Fitting a minibinder to an HPr protein from Paenibacillaceae

A leucine sits near the start of a short helix in this target, with isoleucines close by and a serine in the loop just before it. It belongs to an HPr family phosphocarrier protein from Paenibacillaceae, and it marks the patch covered by a helical minibinder of 70 residues. The structures and outcomes below all come from a structural model, so they are plausible predictions that no experiment has checked.

The target sequence: MATKKIVIRLSEDKTIAELGKILTGFNSEVMIKKNEGVHYKEANLKSILGLINLRLNNGDGVTIEGVGEEAEEAVEVVATFLGGTR

The starting binder: SSIKEIIEEILKLFKEDNEAWKKYLKKALEKVVSEEEAERILEFLENLSEDEREEVLKMILEELKEMAKQ

Co-folded model of the target and the binder:
Amino acid sequence: MATKKIVIRLSEDKTIAELGKILTGFNSEVMIKKNEGVHYKEANLKSILGLINLRLNNGDGVTIEGVGEEAEEAVEVVATFLGGTR
Amino acid sequence: SSIKEIIEEILKLFKEDNEAWKKYLKKALEKVVSEEEAERILEFLENLSEDEREEVLKMILEELKEMAKQ
């Protein structure tokens, strides 16, 4: 299992649709968890329905968790996409 | 009607700028998510650019198609 905590920093040229497509190429399951006070929500990043309902906004702190084959690489790709190492 | 026919009708109405696609999509979504979540998904689609809206709509419909396979 791989995990990474980031703050969402999406540039205007990146879309949630691109994120979903990136993950269809990996055999790993990647979850994103978002704290909302005493609760948190989570979504499998291969589900566009889940991603939309998670309501990701710039400035949100999230935890990315990956399991399965290539989990560390998958988590790093997602973290870079969402967190923007610019 | 099969899920495939429903999906094709939604896309047809969408490309015709016929607002009815939203009603059909909402009913399809409510079979797998809550009414509140379905409304949120429709709101998200409406706030996208035109190019992104069609792309995301197709991704949603593909997920609905996959969920209907049993």
């Amino acid at each position: 299992m791989a995990t990474k905590k980031i703050v969402i920093r999406l540039s205007e040229d990146k879309t949630i649709a691109e994120l979903g497509k990136i993950l269809t190429g990996f055999n790993s399951e990647v979850m994103i968890k978002k704290n909302e006070g005493v609760h948190y929500k989570e979504a499998n990043l291969k589900s566009i329905l889940g991603l939309i309902n998670l309501r990701l906004n710039n400035g949100d702190g999230v935890t990315i968790e990956g399991v399965g084959e290539e989990a560390e690489e998958a988590v790093e790709v997602v973290a870079t996409f969402l967190g923007g190492t610019r | 009607s099969s899920i495939k026919e429903i999906i094709e009708e939604i896309l047809k109405l969408f490309k015709e700028d016929n607002e009815a696609w939203k009603k059909y999509l909402k009913k399809a979504l409510e079979k797998v998510v809550s009414e509140e979540e379905a409304e949120r998904i429709l709101e998200f689609l409406e706030n996208l650019s035109e190019d992104e809206r069609e792309e995301v709509l197709k991704m949603i419909l593909e997920e609905l198609k996959e969920m209907a396979k049993q």

The leucine is the target's Leu49, which shares a helical surface with Ile48, Ile52 and Asn53, flanked by Ser47 and Arg55 in loops. A neighbouring helix adds Ile16, Ala17, Gly20 and Lys21. The starting binder met this site mainly with its third and fourth helices, while its Leu29 reached Leu49 from the second. Each trial mutated the best design so far, the current lead, and was compared with it.

The first trial was Arg40Tyr, in the binder's third helix, and with it the binder was predicted to hold the target much more firmly. The arginine had rested against the target's Asn53 and Arg55, putting its positive charge near those of Arg55 and Lys41. The tyrosine lay against Ile52 and Arg55 instead. The binder's Glu36 also gained a salt bridge to Arg55, although its Ile41 drew away from Ile52. The benefit probably came from relieving charge repulsion while supplying a ring that suits both a hydrophobic side chain and the flat end of an arginine. This variant became the current lead.

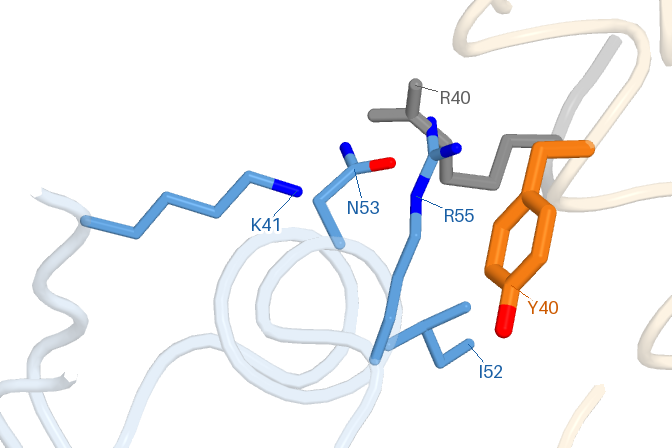
Arg40Tyr beside the target's Lys41, Ile52, Asn53 and Arg55, with the old side chain in gray, the new one in orange and target residues in blue. In every panel, a dashed line is a polar contact in that particular model; the discussion ignores those that don't recur across predictions.

Engineered into the current lead, Glu55Ser/Ile60Leu in the fourth helix loosened predicted binding. The binder's Glu55 had touched the target's Ala17 and formed a salt bridge with Lys21, whereas the short, neutral serine only grazed that lysine. Leucine at position 60 met the same target residues as isoleucine had, Ile48, Leu49 and Ile52. The missing salt bridge is the more visible explanation, but the mutations came together and either could have contributed. Neither was kept.

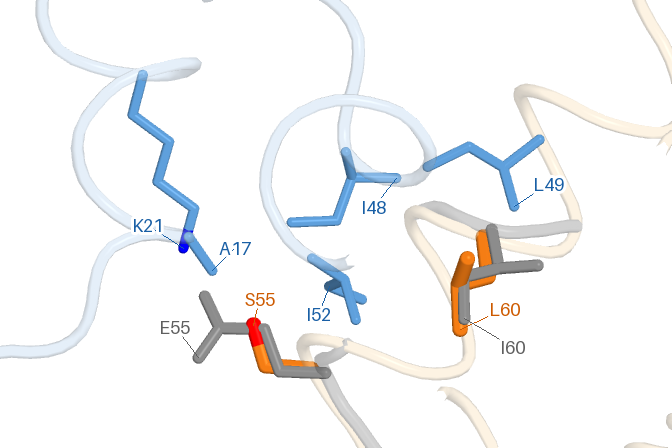
Glu55Ser/Ile60Leu with the target's Ala17, Lys21, Ile48, Leu49 and Ile52.

Glu66Arg, near the end of the binder's fourth helix, was expected to weaken binding. The glutamate had made no lasting contact with the target, and the arginine just brushed the target's Lys46. Bringing a positive charge toward a lysine may have been unfavorable, though so faint a contact is thin evidence. The binder's Ile41 settled back against Ile52, but that did not rescue the variant, and Glu66 stayed.

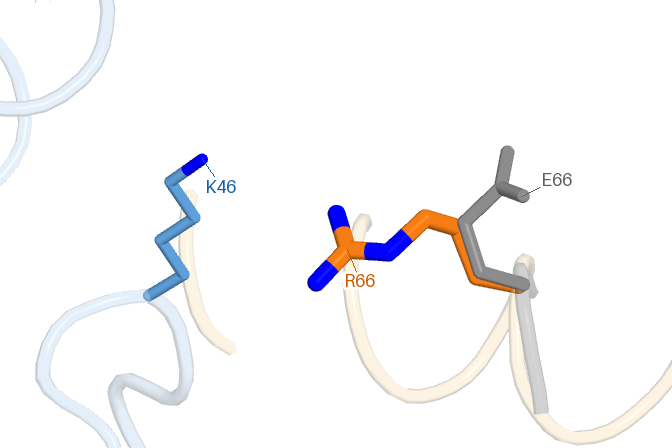
Glu66Arg near the target's Lys46.

One would expect the next variant, Glu63Phe, to bind far more weakly than the current lead. From the fourth helix, the binder's Glu63 had hydrogen bonded to the target's Ser47 and to the backbone of Ile48 and Leu49. Phenylalanine still lay against these residues but made none of the bonds. Backbone NH groups at the start of a helix lack their usual partners, and a carboxylate is well suited to cap them. A ring probably covered those groups without satisfying them. The glutamate was retained.

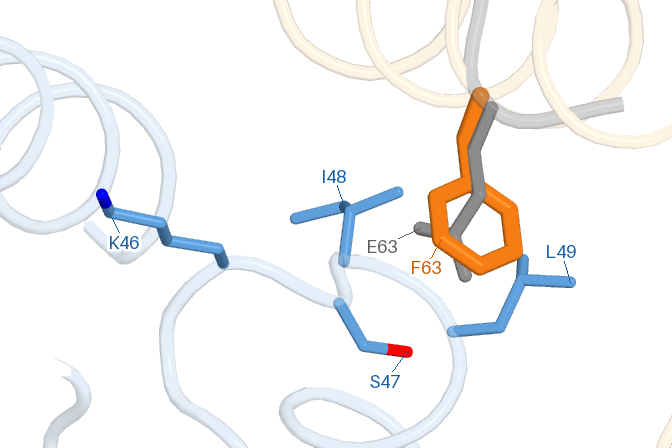
Glu63Phe with the target's Lys46, Ser47, Ile48 and Leu49.

With Val56Trp, also in the fourth helix, the modelled binder held the target much less firmly. The valine had sat against the target's Ile16, while the tryptophan reached Ala17, Ile48 and Ile52. Around it, the binder's Phe44 lost touch with Ile16, Glu52 with Thr15, and Glu55 with Ala17. This suggests that the bulky ring wedged the binder away from the target helix carrying Ile16, so its new contacts came at its neighbours' expense. Val56 remained.

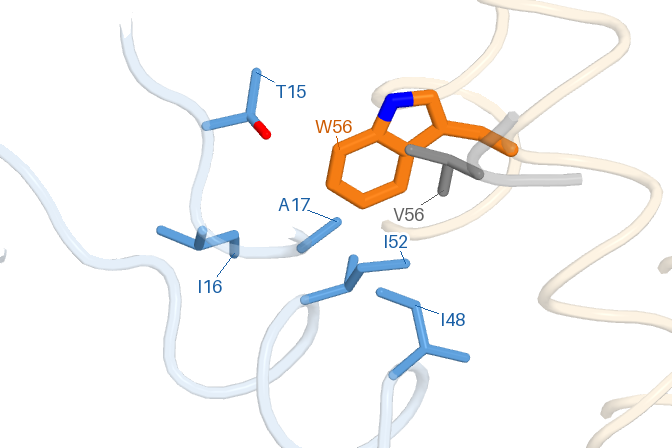
Val56Trp among the target's Thr15, Ile16, Ala17, Ile48 and Ile52.

Introducing Glu37His/Leu64Gly loosened the predicted hold on the target. In the binder's third helix, histidine kept the glutamate's contact with the target's Asn53, and it also touched Leu49 and hydrogen bonded to its backbone. In the fourth helix, Leu64 had lightly touched Leu49, and glycine made no stable contact. Glycine tends to destabilize helices, which might have outweighed the new bond, but this trial could not separate the two mutations. Both were dropped.

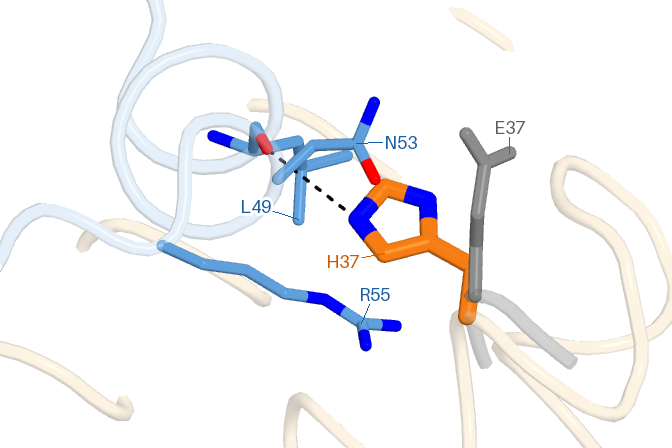
Glu37His with the target's Leu49, Asn53 and Arg55.

Ile41Trp, in the binder's third helix, was expected to weaken binding sharply. In the current lead the isoleucine only skimmed the target's Leu49, Ile52 and Asn53, and tryptophan pressed against them all. However, the binder's Glu36 lost its salt bridge to Arg55, Glu37 left Asn53, and Glu55 gave up Ala17 while leaning onto Lys21. The space was apparently too small to take the ring without shifting the binder, and the mutation was discarded.

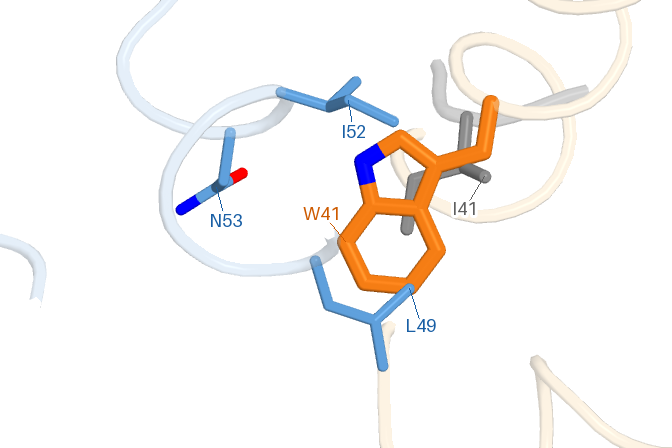
Ile41Trp facing the target's Leu49, Ile52 and Asn53.

Compared with the current lead, one would expect Ile41Leu/Glu52Pro to bind more weakly. Leucine made fuller contact with the target's Leu49 and Ile52 than isoleucine had, but the binder's Ile60 lost its contact with Ile52. Early in the fourth helix, proline gave up the glutamate's contact with the target's Thr15. The leucine may have displaced its neighbour, or the proline may have disturbed the helix or left Thr15 uncovered. The pair was not carried forward.

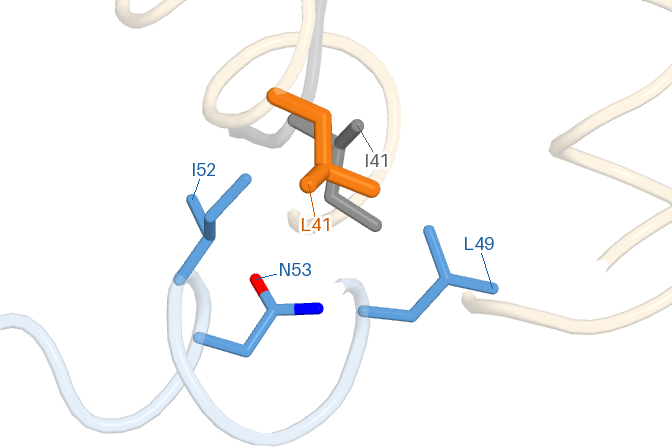
Ile41Leu facing the target's Leu49, Ile52 and Asn53.

With Ile60Leu/Glu63Ser, the binder's predicted grip was far weaker. Leucine again preserved the contacts with the target's Ile48, Leu49 and Ile52. Serine, much shorter than glutamate, hardly reached Ser47, Ile48 and Leu49, and the hydrogen bonds vanished. Ile60Leu was never tested alone, so its share is unknown. Still, the result agreed with Glu63Phe in suggesting that position 63 needs both reach and a good hydrogen bond acceptor. The current lead stood.

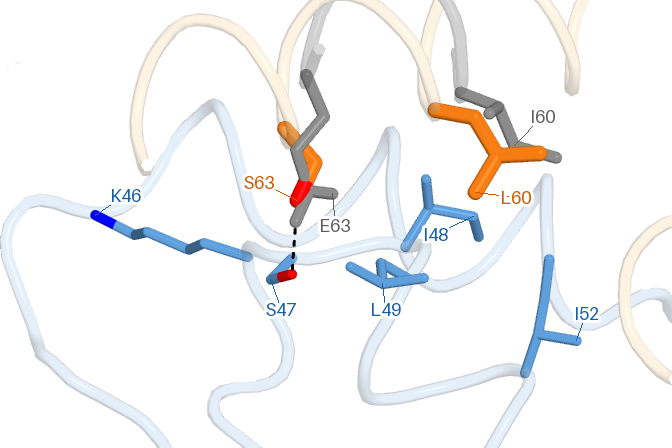
Ile60Leu/Glu63Ser with the target's Ser47, Ile48, Leu49 and Ile52.

Built into the current lead, Met59Leu loosened binding in the model. From the fourth helix, methionine had stretched across the target's Ala17, Lys21 and Ile48. Leucine kept Ala17 and Ile48 but no longer reached Lys21, while the binder's Ile41 regained contact with Ile52. A long, flexible side chain seems to bridge the two target helices better than a shorter, branched one. Met59 stayed.

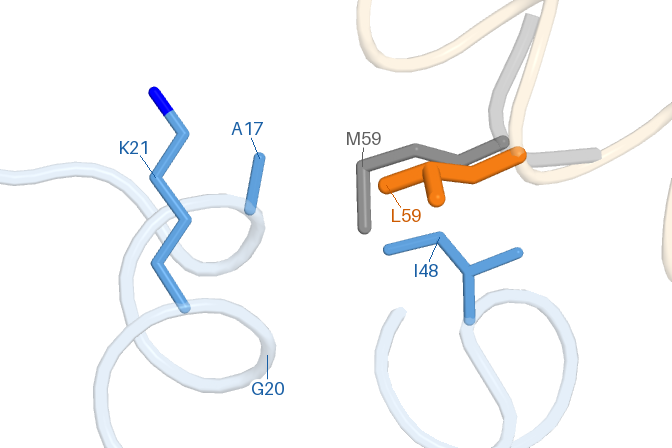
Met59Leu with the target's Ala17, Gly20, Lys21 and Ile48.

Val33Leu/Ile41Thr was expected to improve binding. In the loop before the binder's third helix, valine had grazed the target's Asn53, and leucine lightly touched Leu49 as well. At position 41, threonine exchanged isoleucine's loose contacts for a hydrogen bond to Asn53. A small polar side chain may suit this spot because it can pair with the asparagine without crowding, which would fit the earlier variants carrying tryptophan and leucine there. The gain nevertheless belongs to the pair, since neither mutation was tried alone. Both went into the new current lead.

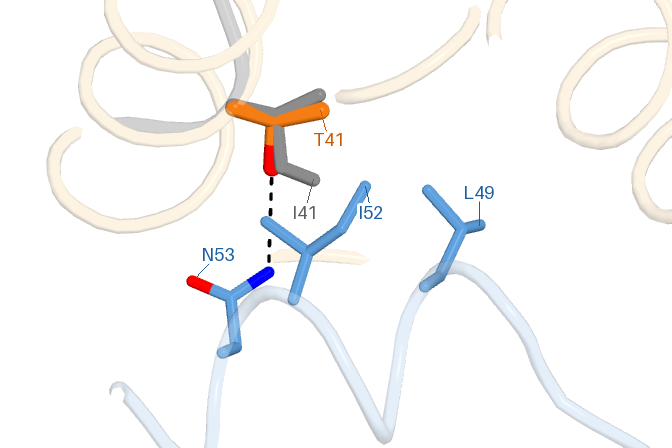
Ile41Thr facing the target's Leu49, Ile52 and Asn53.

One would expect the Glu37Lys variant to bind about as tightly as this current lead. Lysine lay against the target's Asn53, just as glutamate had. Since reversing the charge made little difference, the contact probably relied on the carbon stretch that both side chains share. Glu37 was left in place.

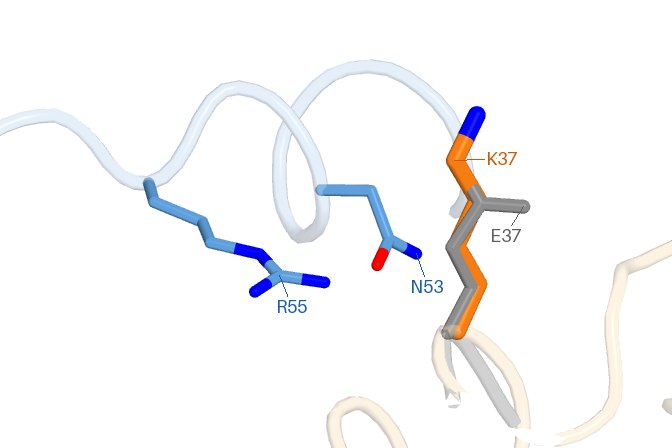
Glu37Lys near the target's Asn53 and Arg55.

With Phe44Tyr, in the third helix, the binder was predicted to hold the target about as firmly as before. Both rings rested on the target's Ile16 and Ile52, and the added hydroxyl found no hydrogen bond across the interface. The shared aromatic ring appears to be what serves this hydrophobic spot. The current lead kept its phenylalanine.

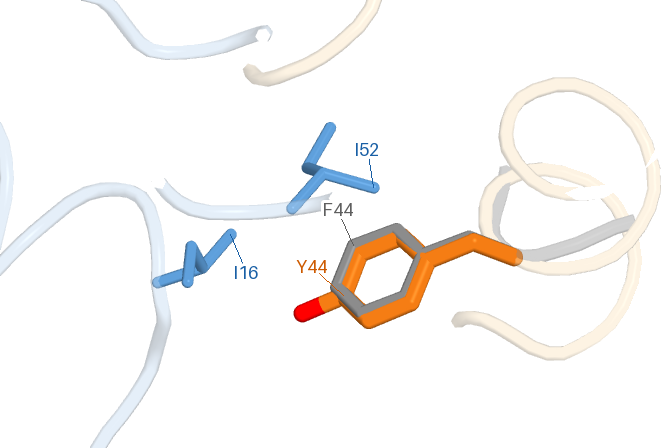
Phe44Tyr against the target's Ile16 and Ile52.

Added to the current lead, Ser1Met/Lys27Arg greatly loosened predicted binding. Neither position, one at the binder's N terminus and one in its second helix, had a persistent contact with the target before or after. The binder's Val56 did lose touch with the target's Ile16, but the contacts do not explain so large an effect. Both mutations were set aside.

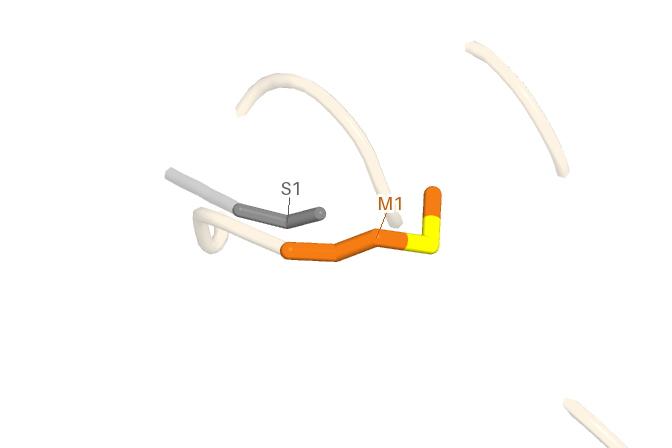
Ser1Met, with no target residue close enough to be drawn.

Glu36Pro/Tyr40Asp, both in the third helix, was expected to weaken binding considerably. Proline lost the glutamate's salt bridge to the target's Arg55. Aspartate formed its own bridge to that arginine but gave up the tyrosine's packing against it and Ile52. Farther off, the binder's Val56 came away from Ile16, and Met59 from Gly20. An opposite charge facing Arg55 was apparently not enough to replace what was lost, although the proline may share the blame. The pair was rejected.

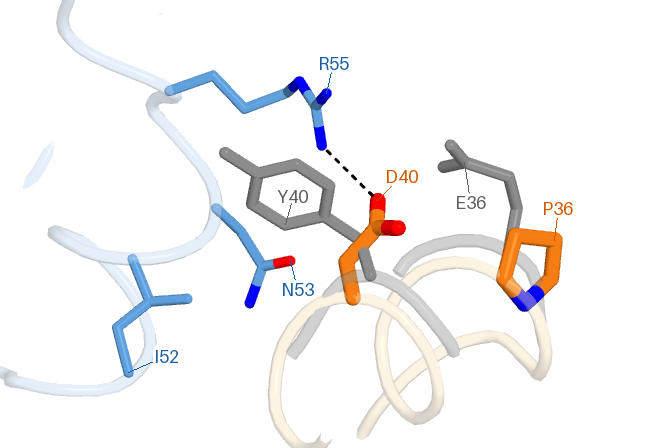
Glu36Pro/Tyr40Asp with the target's Ile52, Asn53 and Arg55.

One would expect Lys58Glu to bind about as tightly as the current lead. Although position 58 lies in the binder's fourth helix, neither side chain engaged the target, which probably explains why the charge reversal mattered so little. Lys58 was kept.

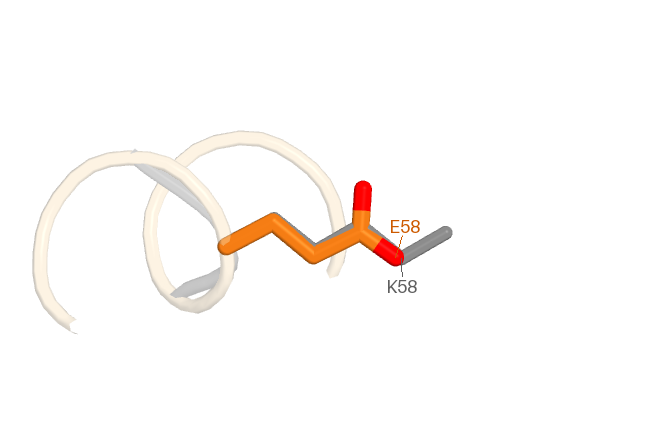
Lys58Glu, with no target residue near enough to appear.

The best design overall carried Val33Leu/Arg40Tyr/Ile41Thr. It was predicted to bind much more tightly than the starting binder, and its interface was modelled with confidence.

The final binder: SSIKEIIEEILKLFKEDNEAWKKYLKKALEKVLSEEEAEYTLEFLENLSEDEREEVLKMILEELKEMAKQ

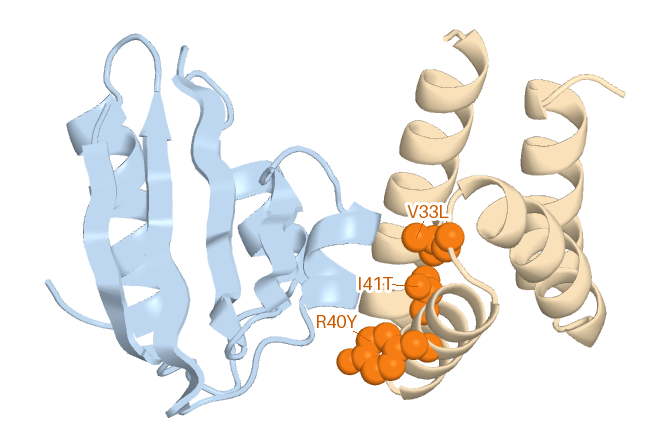
The whole final complex, with the target in pale blue, the binder in pale orange and the side chains that differ from the start as orange spheres.

For this target, the predictions favor a closely fitted hydrophobic centre with specific polar partners around it. In the binder, Leu29 and Ile60 cover the target's Leu49, and Ile60 also meets Ile48 and Ile52. Position 44 takes phenylalanine or tyrosine against Ile16 and Ile52, position 56 suits a compact valine against Ile16, and position 59 prefers methionine's reach from Ile48 to Lys21.

Around that centre, the predictions favor glutamate at binder position 63 to bond with the target's Ser47 and the backbone of Ile48 and Leu49, and tyrosine at 40 with glutamate at 36 to meet Arg55. On the evidence of paired mutations, they also favor threonine at 41 facing Asn53, together with leucine at 33, and keeping Glu55 opposite Lys21. Positions 37 and 58 tolerated charge reversal. The changes they argue against are tryptophan at 41 or 56, arginine at 40 or 66 near the target's own positive charges, and any replacement that gives up the hydrogen bonds of Glu63.